A minibinder for a putative PIN family toxin

The target is the putative toxin-antitoxin system toxin component, PIN family, from Candidatus Uhrbacteria.

Target sequence: MAQPPRVILDTSVIIAGLISPHGGSAKVIQACCRGTLLCAVSDSTGDEISRNIDKVGGGVLPGYRALLSSGLGVVNPTSSAVDSFTSFTDPDDAHLLAACDEWEADYLVSLNRKHLLGNERAQSSVRARIITPKKLIEGLGL

Starting binder sequence: MSFSSSRVPLTLDNGRIAFLGVEDGEIRFFDENGNEIELSKEEAKKQSPLAKELIEMLEADLEYKD

The predicted pose of the binder on its target:
């Protein structure tokens, strides 16, 4: 049987999907939950949410923990692997490229227009296609 | 119909806390009791860099429709 596409979700997609349940990010996450996509995040994602987004608790972290419990994978690249990607994108996003490389992702789904989307150096560094939720949905018929 | 979803607390001017969420495809703001409050997106962006980041991200994501 064909394997589902392997998808890394960046932190922006996780947050948008948890806040906005009818948006493109949420639709991608629902496809992950159904097994239509095989999905994972970088191990940095939980820390990014807790430090920067949900400092007072009760926000998006419970939803994120539920996604982890439902089978969302976690990729933990070494600091050495992450460092090898810092010349291709913003240092704060290099962990996503390292995760894509280690996990052999087909797609990196992102809303990050500053450092990932349209970044030819980042795109050239990984096999994964760096793509928006909207374009992934359209391309795969989700 | 109201859809239950995650909300993000924002610290605004004078330490006031508002909660950012989405209802019916629209970005909205709430108090700690879950009641909608009067706060514009532009005022929120001005008072909170986190709000600016979240609103821009959500607007890009909300452009998609079924």
């Amino acid at each position: 049987m064909a394997q589902p596409p392997r998808v890394i979700l960046d932190t922006s997609v996780i947050i948008a999907g948890l806040i906005s349940p009818h948006g493109g990010s949420a639709k991608v996450i629902q496809a992950c939950c159904r097994g239509t996509l095989l999905c994972a995040v970088s191990d940095s994602t939980g820390d990014e949410i807790s430090r920067n987004i949900d400092k007072v608790g009760g926000g998006v972290l419970p939803g994120y923990r539920a996604l982890l419990s439902s089978g969302l994978g976690v990729v933990n690249p070494t600091s050495s692997a992450v460092d090898s990607f810092t010349s291709f994108t913003d240092p704060d996003d290099a962990h996503l490229l390292a995760a894509c490389d280690e996990w052999e992702a087909d797609y990196l789904v992102s809303l990050n227009r500053k450092h990932l989307l349209g970044n030819e150096r980042a795109q050239s560094s990984v096999r994964a296609r760096i793509i928006t939720p909207k374009k992934l949905i359209e391309g795969l018929g989700l | 119909m109201s859809f239950s979803s995650s909300r993000v607390p924002l610290t605004l001017d004078n330490g006031r806390i508002a909660f950012l969420g989405v209802e019916d495809g629209e970005i909205r703001f709430f108090d700690e009791n879950g009641n909608e409050i009067e706060l514009s997106k532009e005022e929120a962006k001005k008072q909170s860099p986190l709000a600016k980041e979240l609103i821009e991200m959500l607007e890009a994501d909300l452009e998609y429709k079924d």

All structures and binding outcomes here come from computation, not from experiment.

The starting binder is the template for the first mutant, Y to S at position 64. Y64, in the binder's second helix, packs against target G24, K134 and I137. It would seem that the mutation leaves predicted affinity about where it was. Serine only grazes G24 and K134, while binder M1 and F3 pick up target C33 and Q30, and binder V22 and M57 each lose a contact. The ring appears dispensable, and the template stays.

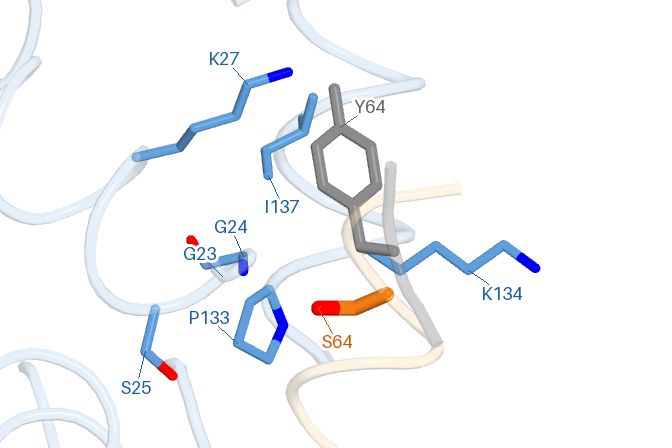
Y to S at position 64 near target G24, K134 and I137, with the old side chain gray, the new one orange and target residues blue. These views use one predicted model apiece and draw its polar contacts as dashes; some don't hold up in repeat predictions, and the text doesn't count them.

The next mutation is F to E at position 3, a binder loop residue with no steady target contact. Against the template, the mutant likely ties on predicted binding and is not kept. Glutamate finds no partner either, although binder Y64 gains a hydrogen bond to target K27.

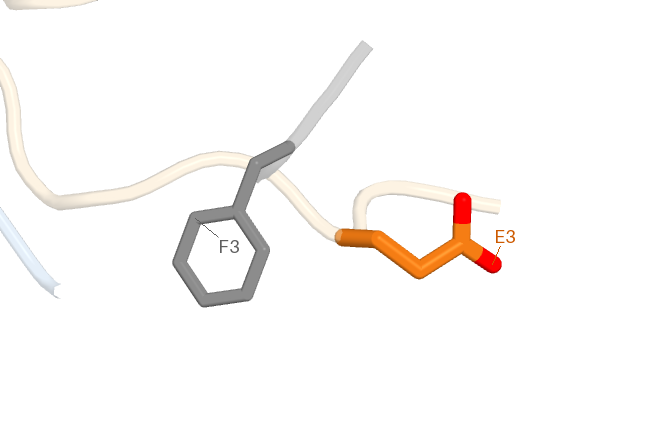
F to E at position 3, with the old binder laid onto the new pose and no target residue close enough to draw.

D to M at position 61 replaces a second-helix residue that packs against target A16, G24, S25 and L111 and hydrogen bonds to both the side chain and backbone of S25. The computed verdict is strongly detrimental, and the template stays. No reliable bound arrangement emerges. Methionine is longer and lacks the carboxylate oxygens, so it probably fails on both fit and hydrogen bonding.

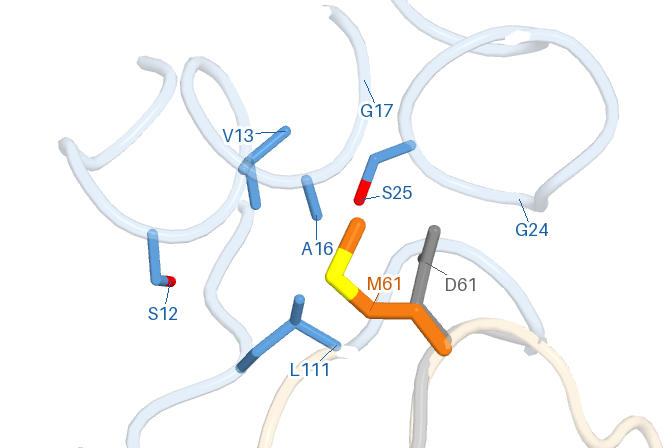
D to M at position 61, laid onto the template's pose near target A16, G24, S25 and L111.

In the binder's first strand, V to G at position 8 removes a side chain that rests on target I19 and I53. With this mutation, binding is predicted to drop sharply, so it is discarded. The model cannot place the mutant with confidence. Glycine presumably leaves the isoleucines uncovered and may also loosen the strand.

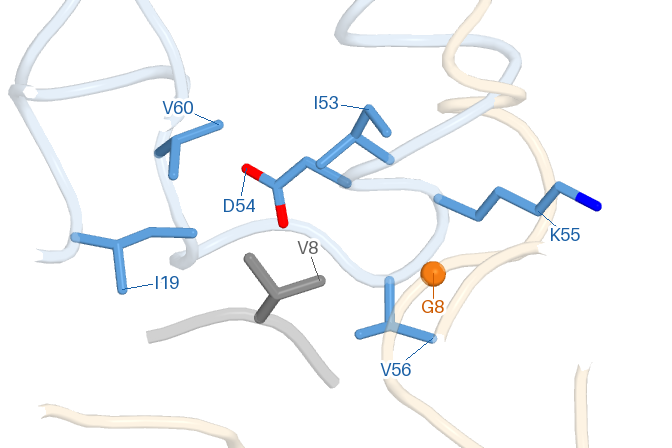
V to G at position 8, laid onto the template's pose near target I19 and I53.

L to N at position 54 alters a second-helix residue that only brushes target I15, I19 and I53. The mutant is expected to bind far worse and is dropped. Asparagine just reaches target K55, while binder S6 loses its packing on L18 and V60, and binder V8 loses I53. Leucine may therefore support neighboring binder residues, a hydrophobic role that its light target contacts understate.

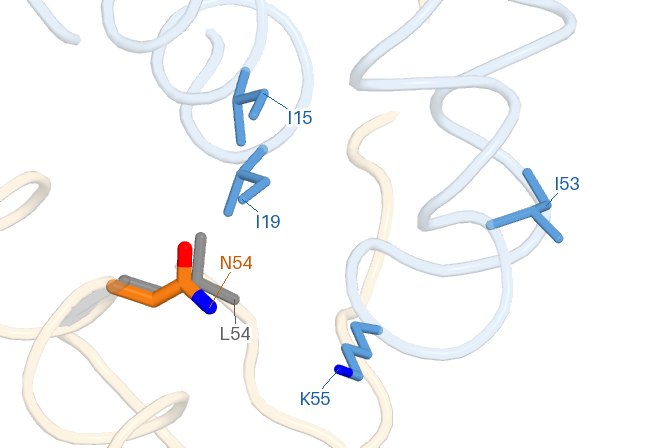
L to N at position 54 near target I15, I19, I53 and K55.

D to H at position 61 again replaces the aspartate bonded to target S25. It would seem that this lowers predicted affinity, and the template stays. Histidine hydrogen bonds to target S20, G23, G24 and S25, and binder E63 gains a salt bridge to R113. However, position 61 loses target L111, and binder S6, V8 and V22 lose L18, I53 and I19, respectively. The ring may be accommodated at the expense of hydrophobic packing.

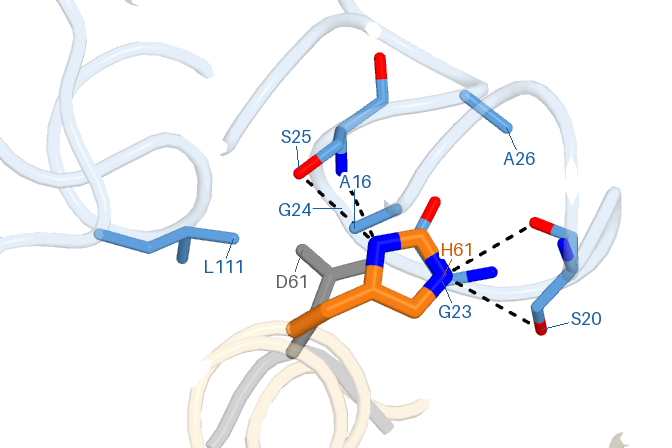
D to H at position 61 near target A16, S20, G23, G24 and S25.

A to E at position 60 lengthens a second-helix residue that lies just within reach of target R113. The mutant likely ties with the template in modelled binding and is set aside. Glutamate packs against target L111 and R113 and forms a salt bridge with the arginine. The cost of stripping water from both charges may cancel their attraction.

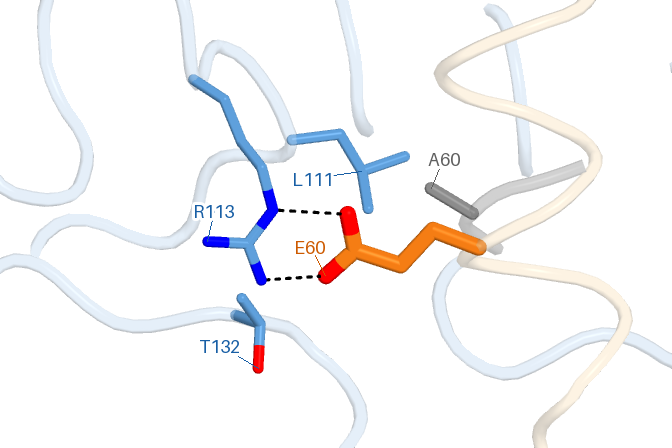
A to E at position 60 near target L111, R113 and T132.

F to H at position 3 revisits the binder's loop phenylalanine, which has no stable partner. The computed verdict is inconsequential, and the template stays. Histidine makes no lasting contact either, suggesting that this position contributes little.

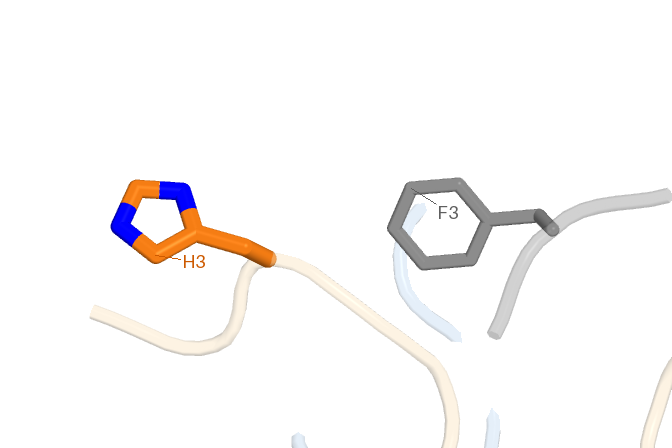
F to H at position 3, with the old binder laid onto the new pose and no target residue near enough to show.

L to G at position 58 removes a second-helix side chain that packs against target A16 and I19. If the mutation is applied, predicted binding falls steeply, so leucine is retained. The complex no longer has a dependable predicted arrangement. Glycine probably both empties a hydrophobic contact and destabilizes the helix carrying D61.

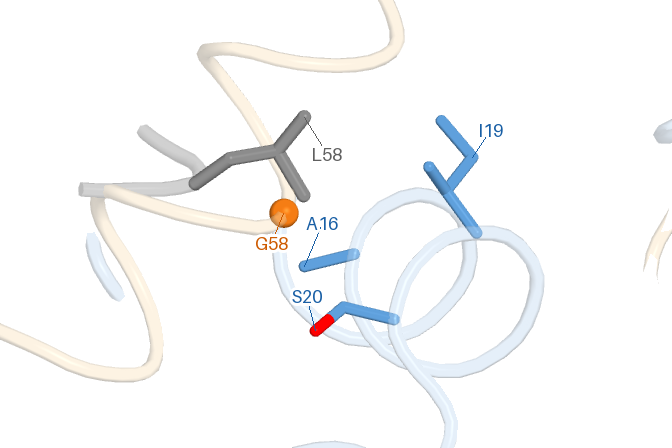
L to G at position 58 near target A16, I19 and S20.

At the binder's C terminus, D to L at position 66 replaces a residue that skims target K27. The mutant is expected to bind no differently and is not kept. Leucine packs against K27, and binder F3 reaches target Q30, but such peripheral contacts seem to add little.

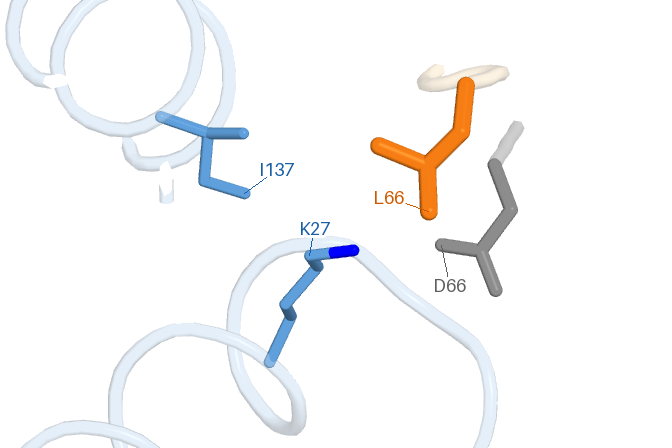
D to L at position 66 near target K27 and I137.

D to G at position 66 removes that same lightly touching side chain. It would seem that predicted affinity stays about level, and the template is unchanged. Glycine has no steady contact, while binder M1 finds target C33. Neither charge nor bulk appears important at this terminus.

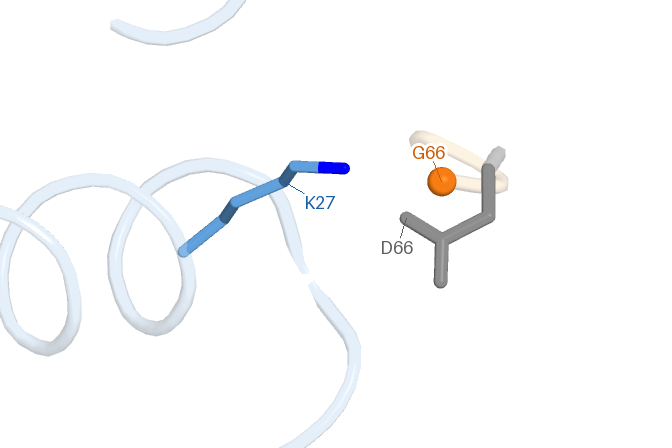
D to G at position 66 near target K27.

D to Q at position 61 puts a longer, neutral amide in place of the aspartate nestled against target A16, G24, S25 and L111. Against the template, the mutant likely loses heavily on predicted binding and is dropped. Glutamine keeps the S25 hydrogen bonds and L111 contact but no longer packs on A16 or G24, and binder Y64 loses target K134. Together with methionine and histidine, this suggests that hydrogen bonding alone is insufficient. A short, negative side chain probably suits the exposed backbone NH groups where this target helix begins.

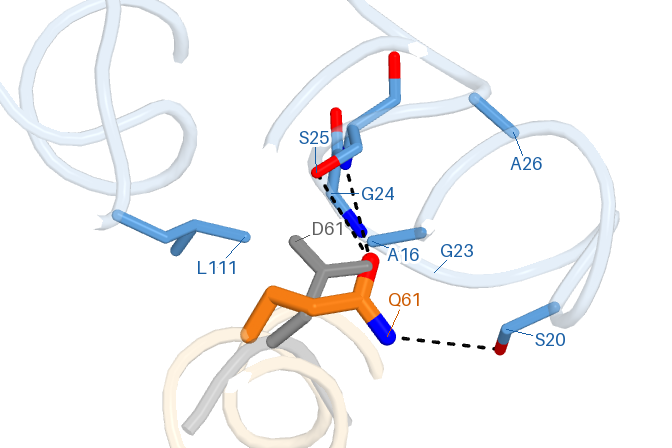
D to Q at position 61 near target A16, G24, S25 and L111.

S to N at position 6 changes a binder loop residue that packs against target L18 and V60 and shares a backbone hydrogen bond with L18. The computed verdict is inconsequential, so serine stays. Asparagine loses V60 but still packs on L18 and bonds to its backbone, which may be enough.

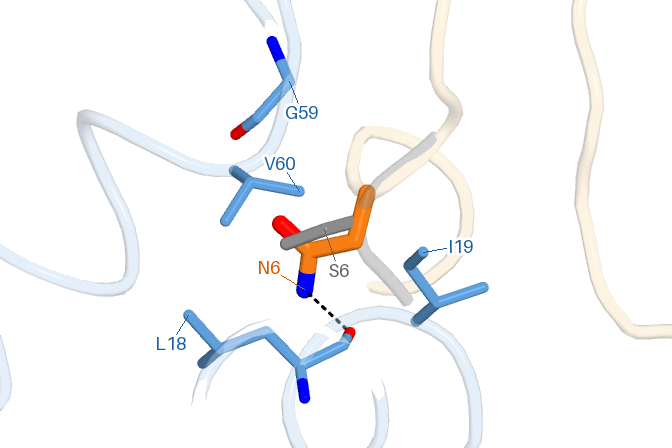
S to N at position 6 near target L18 and V60.

P to R at position 9 alters a first-strand binder residue that rests on target V56. With this mutation, binding is predicted to go up, and the mutant becomes the template. Arginine also packs on V56 and forms no new salt bridge, so the contacts do not explain the gain. One possibility is that the strand benefits from losing proline's backbone constraint.

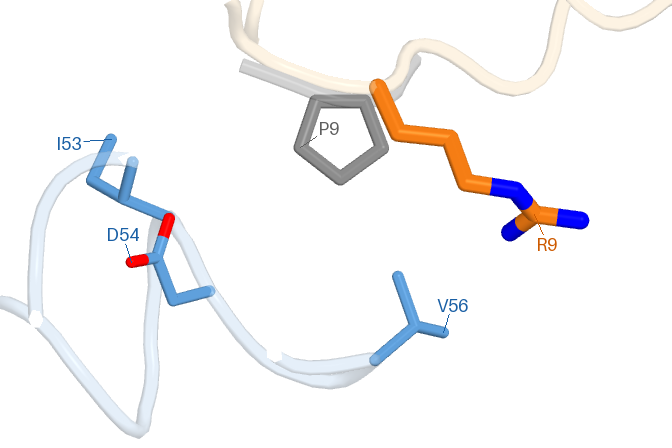
P to R at position 9 near target I53, D54 and V56.

On the template carrying R9, A to F at position 60 enlarges a residue that grazes target L111 and R113. The mutant is expected to bind better and becomes the template. Phenylalanine packs against both and extends to target L117 and T132. Since glutamate brought no gain here, broad nonpolar coverage seems more useful than pairing with the arginine's charge.

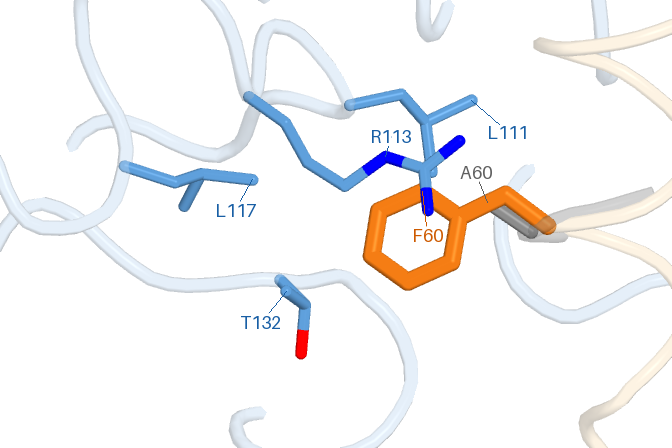
A to F at position 60 near target L111, R113, L117 and T132.

With R9 and F60 in place, V to E at position 22 changes a second-strand binder residue that packs against target I19 and S20. It would seem that the mutation raises predicted affinity, and it is carried forward. Glutamate gives up I19 but packs along target S20, P21 and H22, hydrogen bonding to S20 and to the side chain and backbone of H22. Binder L62 also reaches H22, and binder D61 gains backbone hydrogen bonding with target G24. The carboxylate probably suits this loop because it offers several hydrogen bond donors close together.

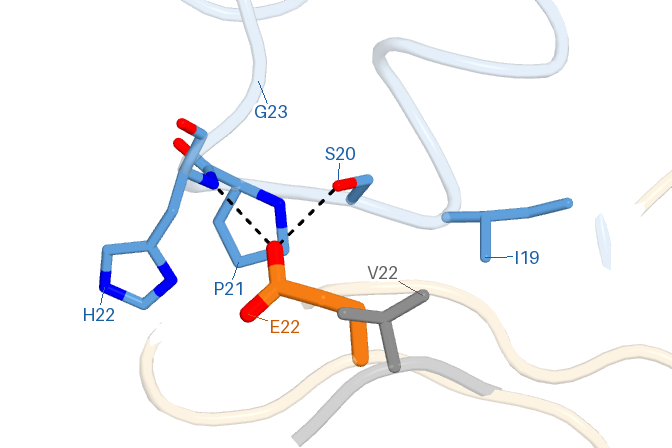
V to E at position 22 near target I19, S20, P21 and H22.

The best design overall carries R9, E22 and F60. It is predicted to bind far better than the starting binder, with a confidently modelled interface.

Final binder sequence: MSFSSSRVRLTLDNGRIAFLGEEDGEIRFFDENGNEIELSKEEAKKQSPLAKELIEMLEFDLEYKD

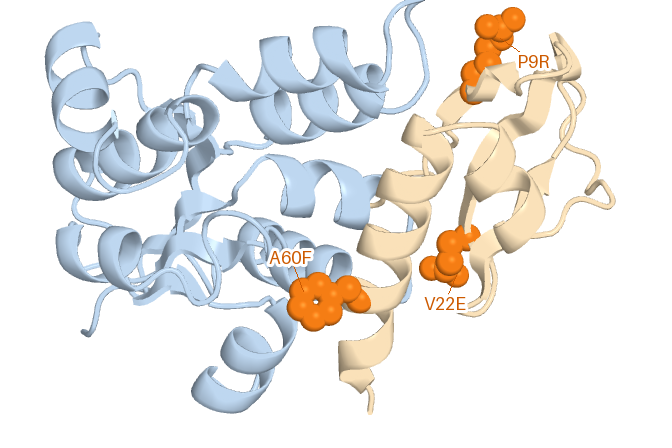
The final complex, with the target pale blue, the binder pale orange and the side chains that differ from the start as orange spheres.

For this target, the predictions favor hydrophobic binder side chains at positions 8, 54 and 58, around target A16, I19 and I53, and a short aspartate at 61 against target G24 and S25. They also favor an aromatic ring at 60 over target L111, R113 and L117, glutamate at 22 against target S20 and H22, and arginine over proline at 9. Binder positions 3, 6, 64 and 66 tolerate the substitutions tried. The changes to avoid are glycine at 8 or 58, polar asparagine at 54, and larger replacements for D61, even those that keep its hydrogen bonds.